# Editing a nanobody against a Desulfobacter dehydratase

The target was 3-hydroxymyristoyl/3-hydroxydecanoyl-(acyl carrier protein) dehydratase from Desulfobacter.

Target sequence: MTPSVEMADRSGPGYEVSKISMTEASIITARTIFAPESPWFDGHFPDNPIVPGIAQMSMIFDLMQRTMGPGVKLEGFKRVRFKQLIRPNTPISVLIKPAKKTPNRFEYQLTADQKVVCTGFIDIRIGQTVRPPEQGNRM

Starting nanobody, numbered sequentially along the chain: QVQLVESGGGLVQAGGSLRLSCAASGITVRTFLMAWYRQDPGKQRALVARILLGNITFYDDSVKGRFTISRDNAKNTVHLQMNSLKPEDTAVYYCNAYRVNTGADYWGQGTQVTVSS

Predicted structure:
């Protein structure tokens, strides 16, 4: 029996996240990477895999949910600009920070290979979180 | 071990005010996302207010302008100032702490708020 490289974990978000943090100024940083096996590359494009714009936006919202807690809902994206293509296995640095004077808006920037590859704004809201009573606190 | 203890609930007439407190031990409120949730009888818990590490706050639309969440790092407490209370605010209120890097999620036992008309 040959040990096989497992297919990418298709139950996950399709990228790896590391070094996620939030400062006391509510500035979020993270490092992410899309492995070549990511399902985001299915059909996008044959022999020329490129991280789709929708995958980048999905990743930004996922990071907001991880850092802002449960119950965060997406209102929308604004002024999204895709400046450079992102190839598989390219480390991405993510920066998200509060927009001035707009409490529900965050400005974000993706950097790869020391170049800004994507910028935009994400608007969120606190939605009603449907949670049953919990058993106990967790570490 | 982590413990969150709510206090300050009670009976109040409509239009009145209450200040809820959440005393934390085993964690430092400065480094957690802190929140208040409430639960109506027969319903699930709903987010009322959340305060981030940078003291940026979010509120459910039903309480904006009436409720204020705040954090006192020196006393290791979180508060919910509830003004202009309405009968619809009647609920059990829970303190919640969420740690970004680990996803740790802690809850208090709740404090009853009852607003009479």
């Amino acid at each position: 029996m040959t040990p096989s490289v497992e297919m990418a974990d298709r139950s996950g978000p399709g990228y790896e996240v590391s070094k996620i943090s939030m400062t006391e100024a509510s500035i979020i940083t993270a490092r992410t990477i899309f492995a070549p096996e990511s399902p985001w590359f299915d059909g996008h494009f044959p022999d020329n895999p490129i991280v789709p714009g929708i995958a980048q936006m999905s990743m930004i919202f996922d990071l907001m949910q991880r850092t802002m807690g449960p119950g965060v809902k997406l209102e929308g994206f604004k002024r999204v600009r895709f400046k450079q293509l992102i190839r598989p296995n390219t480390p991405i640095s993510v920066l998200i920070k509060p927009a001035k004077k707009t409490p529900n808006r965050f400005e974000y920037q993706l950097t790869a290979d020391q170049k800004v590859v994507c910028t935009g704004f994400i608007d969120i809201r606190i939605g009603q979180t449907v949670r049953p009573p919990e058993q106990g606190n967790r570490m | 071990q982590v413990q969150l203890v709510e206090s300050g609930g009670g009976l109040v007439q409509a239009g009145g005010s209450l200040r809820l407190s959440c005393a934390a031990s085993g964690i430092t409120v400065r480094t957690f996302l802190m929140a208040w949730y409430r639960q109506d009888p027969g319903k699930q818990r709903a987010l009322v207010a959340r305060i981030l590490l940078g003291n940026i706050t979010f509120y459910d639309d039903s309480v904006k302008g009436r409720f204020t969440i705040s954090r006192d790092n020196a006393k290791n407490t979180v508060h919910l100032q509830m003004n202009s209370l309405k009968p619809e605010d009647t609920a059990v209120y829970y303190c919640n702490a969420y740690r970004v890097n680990t996803g740790a999620d802690y809850w208090g036992q709740g404090t009853q708020v009852t607003v009479s008309s």

All structures and binding outcomes described here were predicted by computation, not measured.

## Tyrosine 98 to glutamine

Changing the binder's tyrosine 98 to glutamine, in CDR3, gave a design that scored below the incumbent, the best design so far and at this point the starting sequence. Tyr98 had hydrogen-bonded to the backbone of the target's Arg66 and rested against Gly69 and Pro70, just past the end of a helix. The glutamine design could not be placed reliably on the target. Glutamine can still form hydrogen bonds but has no ring, which suggested that the broad aromatic face mattered here. Tyrosine stayed.

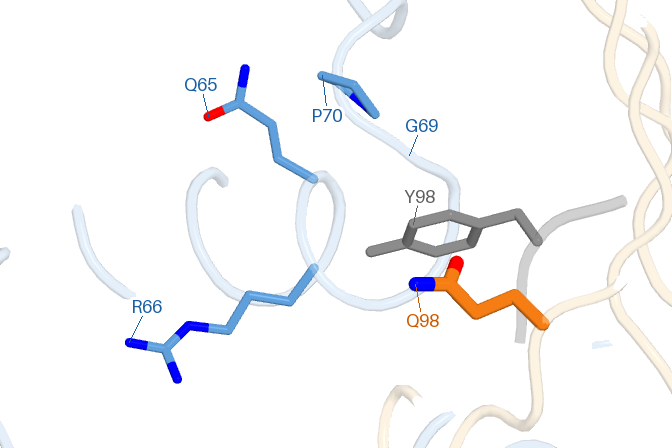
Tyrosine 98 to glutamine, with the old side chain in gray, the new one in orange and the target's Gln65, Arg66, Gly69 and Pro70 in blue. Here and below, any dashes link polar atoms that lie close in one sampled model; only those that persist from model to model count as bonds in the text.

## Tyrosine 98 to tryptophan

With tyrosine 98 changed to tryptophan, the design scored far above the incumbent. The hydrogen bond from this position disappeared, but the larger ring lay across the target's Arg66 and Thr67 as well as Gly69 and Pro70. Elsewhere, the binder's Asn101 gained a backbone-to-backbone hydrogen bond with Arg66, while its Phe58 lost contact with the target's Phe106.

Glycine leaves the backbone exposed and proline offers a nonpolar ring, so this surface suits a flat side chain. Taken with the glutamine result, the gain suggested that covering it was worth more than the tyrosine's hydrogen bond. Trp98 was carried forward.

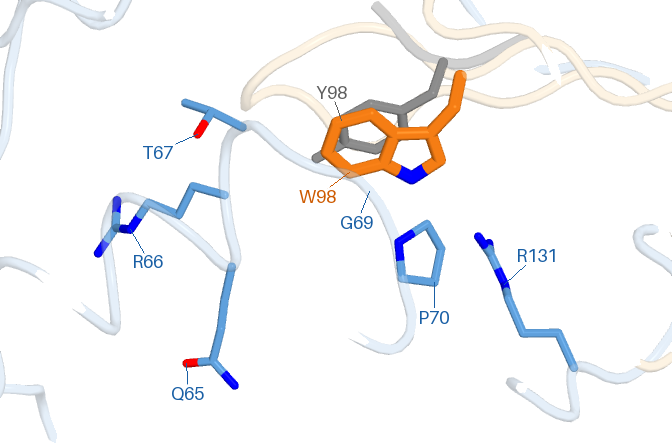
Tyrosine 98 to tryptophan, beside the target's Gln65, Arg66, Thr67, Gly69, Pro70 and Arg131.

## Arginine 50 to lysine

The edit of arginine 50 to lysine, in CDR2, scored level with the incumbent. Arg50 had hydrogen-bonded to the backbone of the target's Met68 and Pro70 and packed against Gly69 and Pro70. Lysine kept only the bond to Met68. The binder's Asn101 also lost its contacts, but its Leu33 and Leu52 reached the target's Met22, and its Leu47 reached Gly71. These gains may have offset the losses, or one positively charged donor to the backbone may have been enough. Arginine was retained.

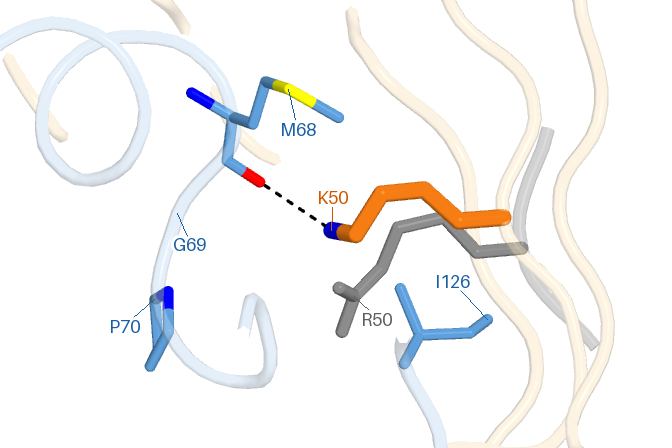
Arginine 50 to lysine, shown with the target's Met68, Gly69, Pro70 and Ile126.

## Leucine 53 to lysine

Taking leucine 53 to lysine, also in CDR2, dropped the score far below the incumbent's. Leu53 had sat against Met22 and Thr23 on a strand of the target, and with lysine no dependable binding arrangement emerged. The likely cost was putting a long, flexible, charged side chain where a compact nonpolar one had met the methionine. Having the target's acidic Glu24 nearby did not rescue the design, and the edit was discarded.

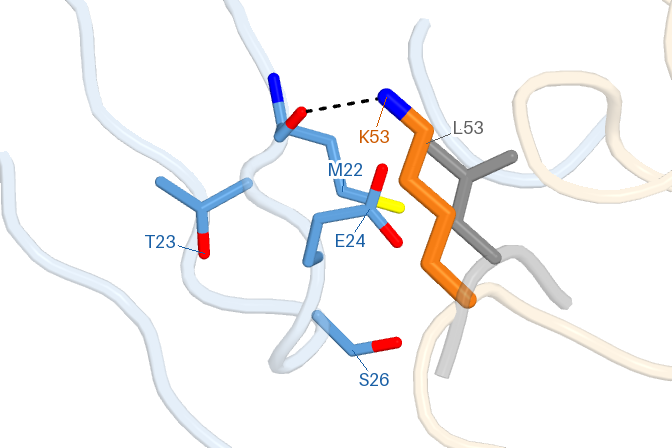
Leucine 53 to lysine, near the target's Met22, Thr23, Glu24 and Ser26.

## Aspartate 105 to arginine

A charge reversal in CDR3, aspartate 105 to arginine, scored far below the incumbent. Asp105 had formed a salt bridge with the target's Arg131, although it also lay close to the like-charged Glu134. The arginine design yielded no trustworthy model of the complex. Any attraction to Glu134 was apparently outweighed by losing the salt bridge and setting a positive charge next to Arg131. Aspartate remained.

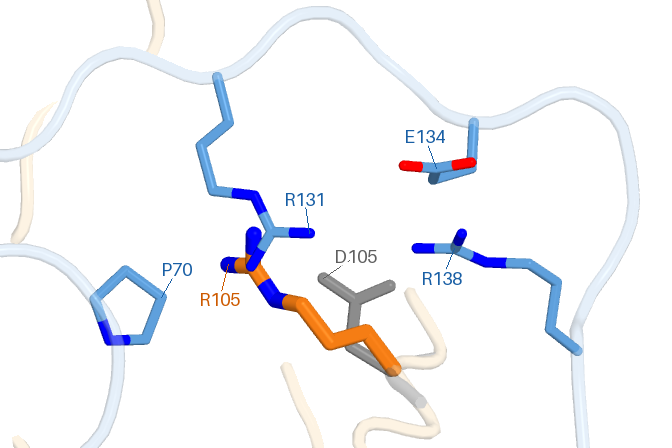
Aspartate 105 to arginine, with the variant laid onto the earlier design's pose beside the target's Pro70, Arg131, Glu134 and Arg138.

## Leucine 33 to glutamine

In CDR1, leucine 33 to glutamine produced a score far below the incumbent's. Leu33 had packed against the target's Met68. Glutamine kept that contact and added a hydrogen bond to the backbone of Thr67, and the binder's Gln44 and Leu53 picked up contacts too. However, its Trp98 slipped off the target's Pro70, and its Asn101 lost both Ile20 and the backbone bond to Arg66.

An amide must shed water to sit against a methionine, and the new bond may not have repaid that cost. Because the same Asn101 contacts had gone without penalty in the Lys50 design, their loss alone was an unlikely explanation. Leucine was kept.

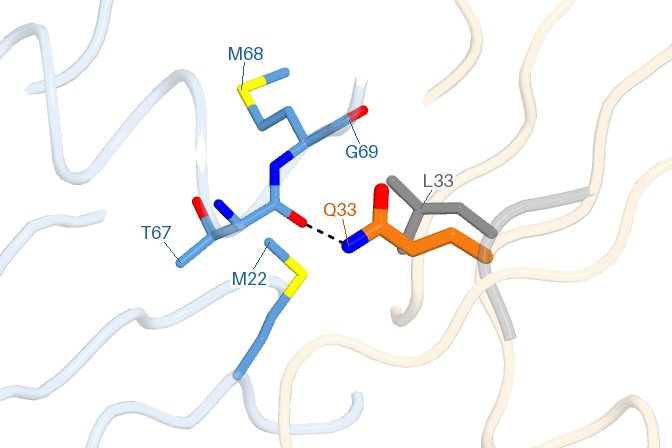
Leucine 33 to glutamine, next to the target's Met22, Thr67, Met68 and Gly69.

## Phenylalanine 58 to tyrosine

The design carrying phenylalanine 58 to tyrosine, in CDR2, scored far below the incumbent. Phe58 had lain against the target's Asn104 and Ile126, whereas the tyrosine version could not be positioned with confidence. The residues differ by only a hydroxyl, so the ring probably occupied a snug, largely nonpolar site with no room or no hydrogen-bond partner for that group. The edit was dropped.

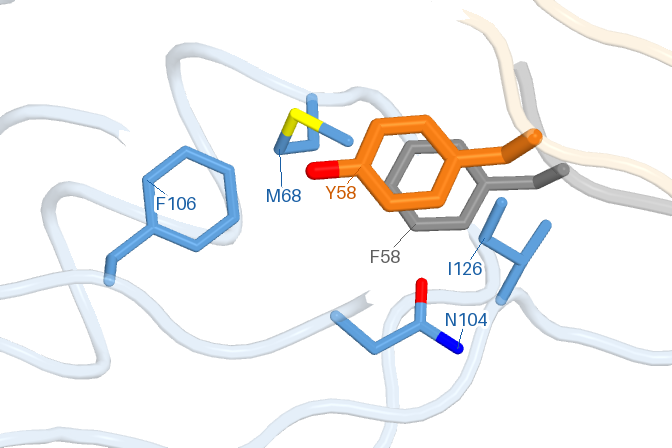
Phenylalanine 58 to tyrosine, among the target's Met68, Asn104, Phe106 and Ile126.

## Leucine 53 to phenylalanine

Far below the incumbent was also where leucine 53 to phenylalanine scored. Leucine's packing on the target's Met22 and Thr23 gave way to a complex too uncertain to interpret. Phenylalanine is hydrophobic, so charge could not be the only thing this position rejected. Both it and lysine reach farther than leucine, which hinted at limited space. The incumbent was unchanged.

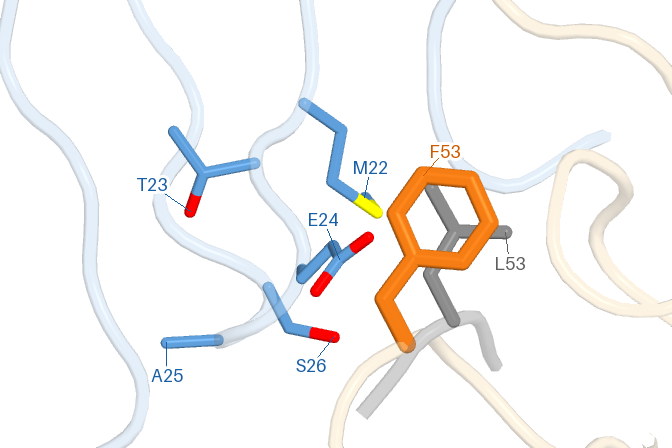
Leucine 53 to phenylalanine, alongside the target's Met22, Thr23, Glu24, Ala25 and Ser26.

## Glycine 54 to valine

Changing glycine 54 to valine, in CDR2, sent the score far below the incumbent's. Gly54 had used its backbone to hydrogen-bond with the target's Ser26 and with the backbone of Glu24. No convincing placement was found with valine. Glycine permits close approach and backbone angles that are difficult for a beta-branched residue, so valine may have crowded the target or reshaped the loop. Glycine stayed.

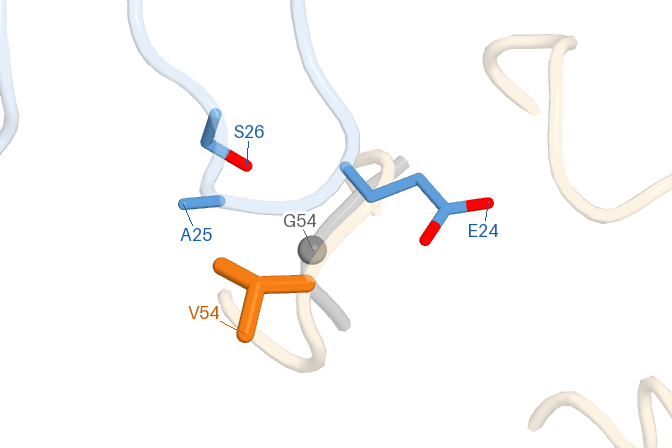
Glycine 54 to valine, facing the target's Glu24, Ala25 and Ser26.

## Tyrosine 106 to lysine

Tyrosine 106 to lysine, at the end of CDR3, left the score about where it was. Tyr106 had touched Asn137 near the target's C-terminus, and lysine touched Met139 instead. That a ring could be swapped for a charged chain with so little effect suggested a peripheral contact with a mobile tail. The edit was not adopted.

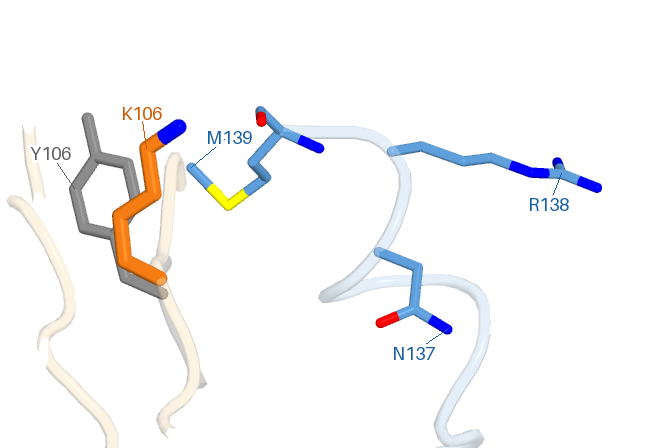
Tyrosine 106 to lysine, by the target's Asn137, Arg138 and Met139.

## Tyrosine 106 to phenylalanine

The milder edit of tyrosine 106 to phenylalanine also scored on a par with the incumbent. The ring still met the target's Asn137. The binder's Gln44 gained a contact with the target's Arg131, while its Leu53 lost Thr23 and its Trp98 lost Thr67. Neither the hydroxyl nor, judging by lysine, the ring seemed to contribute much at position 106. Tyrosine was left in place.

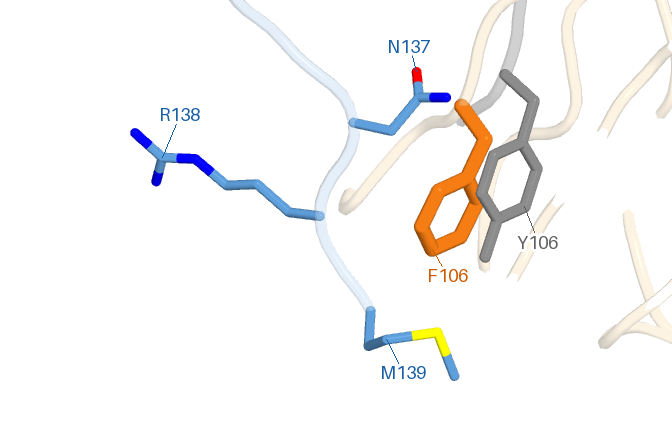
Tyrosine 106 to phenylalanine, with the target's Asn137, Arg138 and Met139.

## Leucine 53 to isoleucine

Replacing the side chain with its isomer, leucine 53 to isoleucine, lifted the score above the incumbent's. Leucine had contacted the target's Met22 and Thr23. Isoleucine kept Met22, traded Thr23 for Glu24 and made a backbone hydrogen bond to Ser26. The binder's Ile56 also came to rest against Ser26, while its Phe58 lost touch with the target's Asn104.

Unlike lysine or phenylalanine, isoleucine preserved both leucine's size and its nonpolar character. Branching closer to the backbone may have seated the loop better along this stretch of the target. Ile53 joined Trp98 in the incumbent.

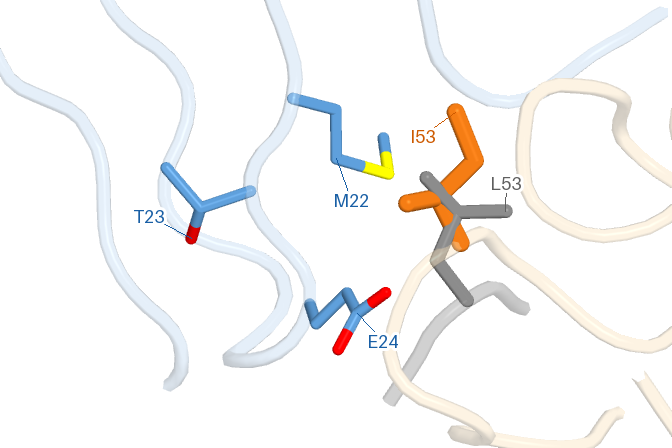
Leucine 53 to isoleucine, beside the target's Met22, Thr23 and Glu24.

## Asparagine 101 to tyrosine

Asparagine 101 to tyrosine, in CDR3, scored below the incumbent. Asn101 had touched the target's Ile20 and made a backbone-to-backbone hydrogen bond with Arg66. Tyrosine preserved both and added packing against Val17 and Arg66. Farther away, the binder's Phe58 regained the target's Asn104, and its framework residue Leu47 lost a backbone bond to Thr129. The contacts did not clearly explain the decline, as the edited residue had only gained partners. Asparagine was retained.

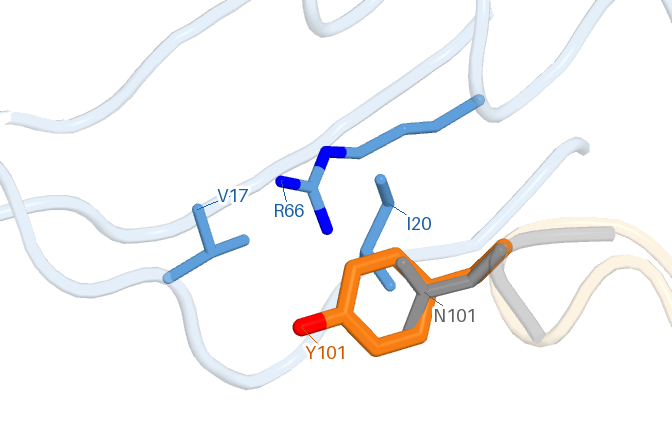
Asparagine 101 to tyrosine, near the target's Val17, Ile20 and Arg66.

## Asparagine 55 to proline

With asparagine 55 changed to proline, in CDR2, the design scored above the incumbent. Asn55 had only grazed the target's Ser26, whereas proline packed against Ala25. The binder's Leu33 and Leu52 both reached the target's Met22, and its Ala46 met Gln128. In exchange, the framework residues Arg45 and Leu47 lost backbone hydrogen bonds to the target's Arg131 and Thr129, respectively.

Proline restricts the backbone, so it may have held the loop in a shape suited to binding while giving the alanine a small nonpolar partner. Pro55 was carried forward.

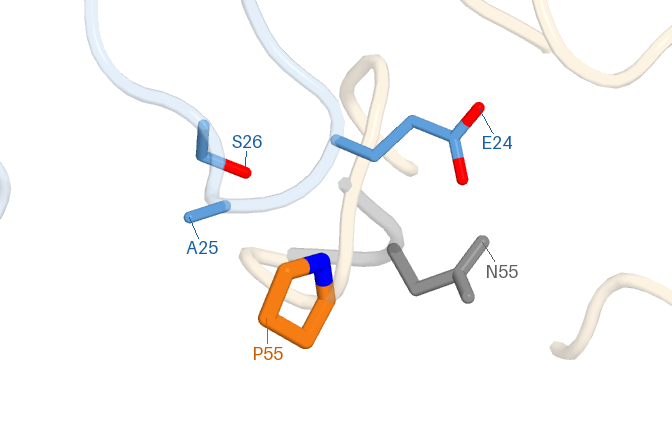
Asparagine 55 to proline, next to the target's Glu24, Ala25 and Ser26.

## Isoleucine 56 to methionine

The edit of isoleucine 56 to methionine, in CDR2, came out with a score below the incumbent's. Ile56 had packed against the target's Ser26 and Pro98 and hydrogen-bonded to Ser26 through its backbone. Methionine kept Pro98 and reached Phe106, but gave up both interactions with Ser26.

The shifts that had accompanied Pro55 were also reversed: the binder's Leu33 and Leu52 left the target's Met22, its Ala46 left Gln128, and the two framework hydrogen bonds returned, along with a contact between its Gln44 and the target's Arg131. The longer, more flexible side chain may have loosened CDR2's fit, and the framework contacts did not appear to compensate. Isoleucine stayed.

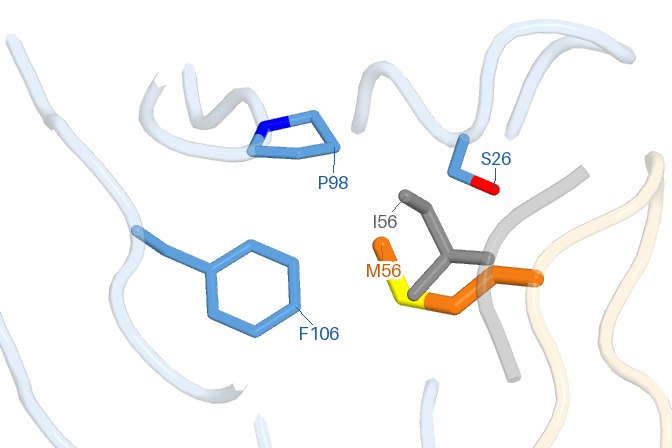
Isoleucine 56 to methionine, shown with the target's Ser26, Pro98 and Phe106.

## The resulting design

The best design combined tyrosine 98 to tryptophan, leucine 53 to isoleucine and asparagine 55 to proline. It scored far above the starting nanobody, and its interface was predicted with confidence.

Final sequence: QVQLVESGGGLVQAGGSLRLSCAASGITVRTFLMAWYRQDPGKQRALVARILIGPITFYDDSVKGRFTISRDNAKNTVHLQMNSLKPEDTAVYYCNAWRVNTGADYWGQGTQVTVSS

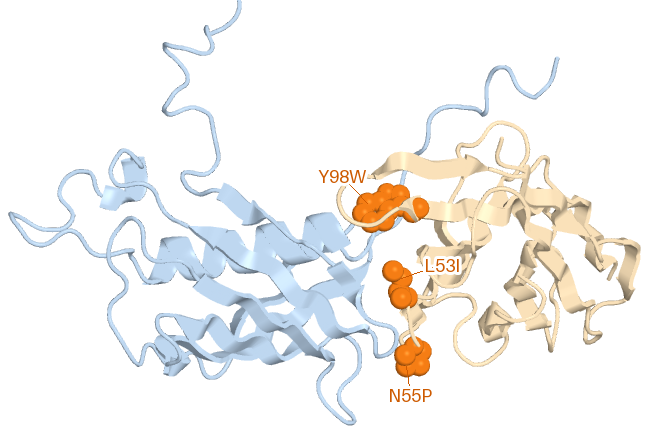
The whole final complex, with the target in pale blue, the binder in pale orange and the side chains that differ from the start as orange spheres.

## What this target wanted from a binder

Around the target's Arg66 to Pro70, the predictions favored a broad aromatic ring at binder position 98, with tryptophan the best of those tried. They also favored nonpolar leucine at 33 against the target's Met68, and accepted either arginine or lysine at 50 as a donor to the target's backbone.

Along the target's Met22 to Ser26, they favored a compact CDR2, with isoleucine at 53, glycine at 54, proline at 55 and isoleucine at 56. The binder's Phe58 was best left as a plain ring, lying among the target's Met68, Asn104, Phe106, Ile124 and Ile126 in the final model. Its Asp105 supplied the negative charge facing the target's Arg131. A second modelled salt bridge, from the binder's Arg30 to the target's Glu24, was never tested, and binder position 106 tolerated both substitutions tried.

Predicted binding suffered from added polar groups at binder positions 33 and 58, longer or bulkier side chains at 53, 54, 56 and 101, loss of the ring at 98, and a positive charge at 105. An extra hydrogen bond or contact did not by itself raise the score, and the predictions generally favored side chains whose shape and polarity matched the surface they covered.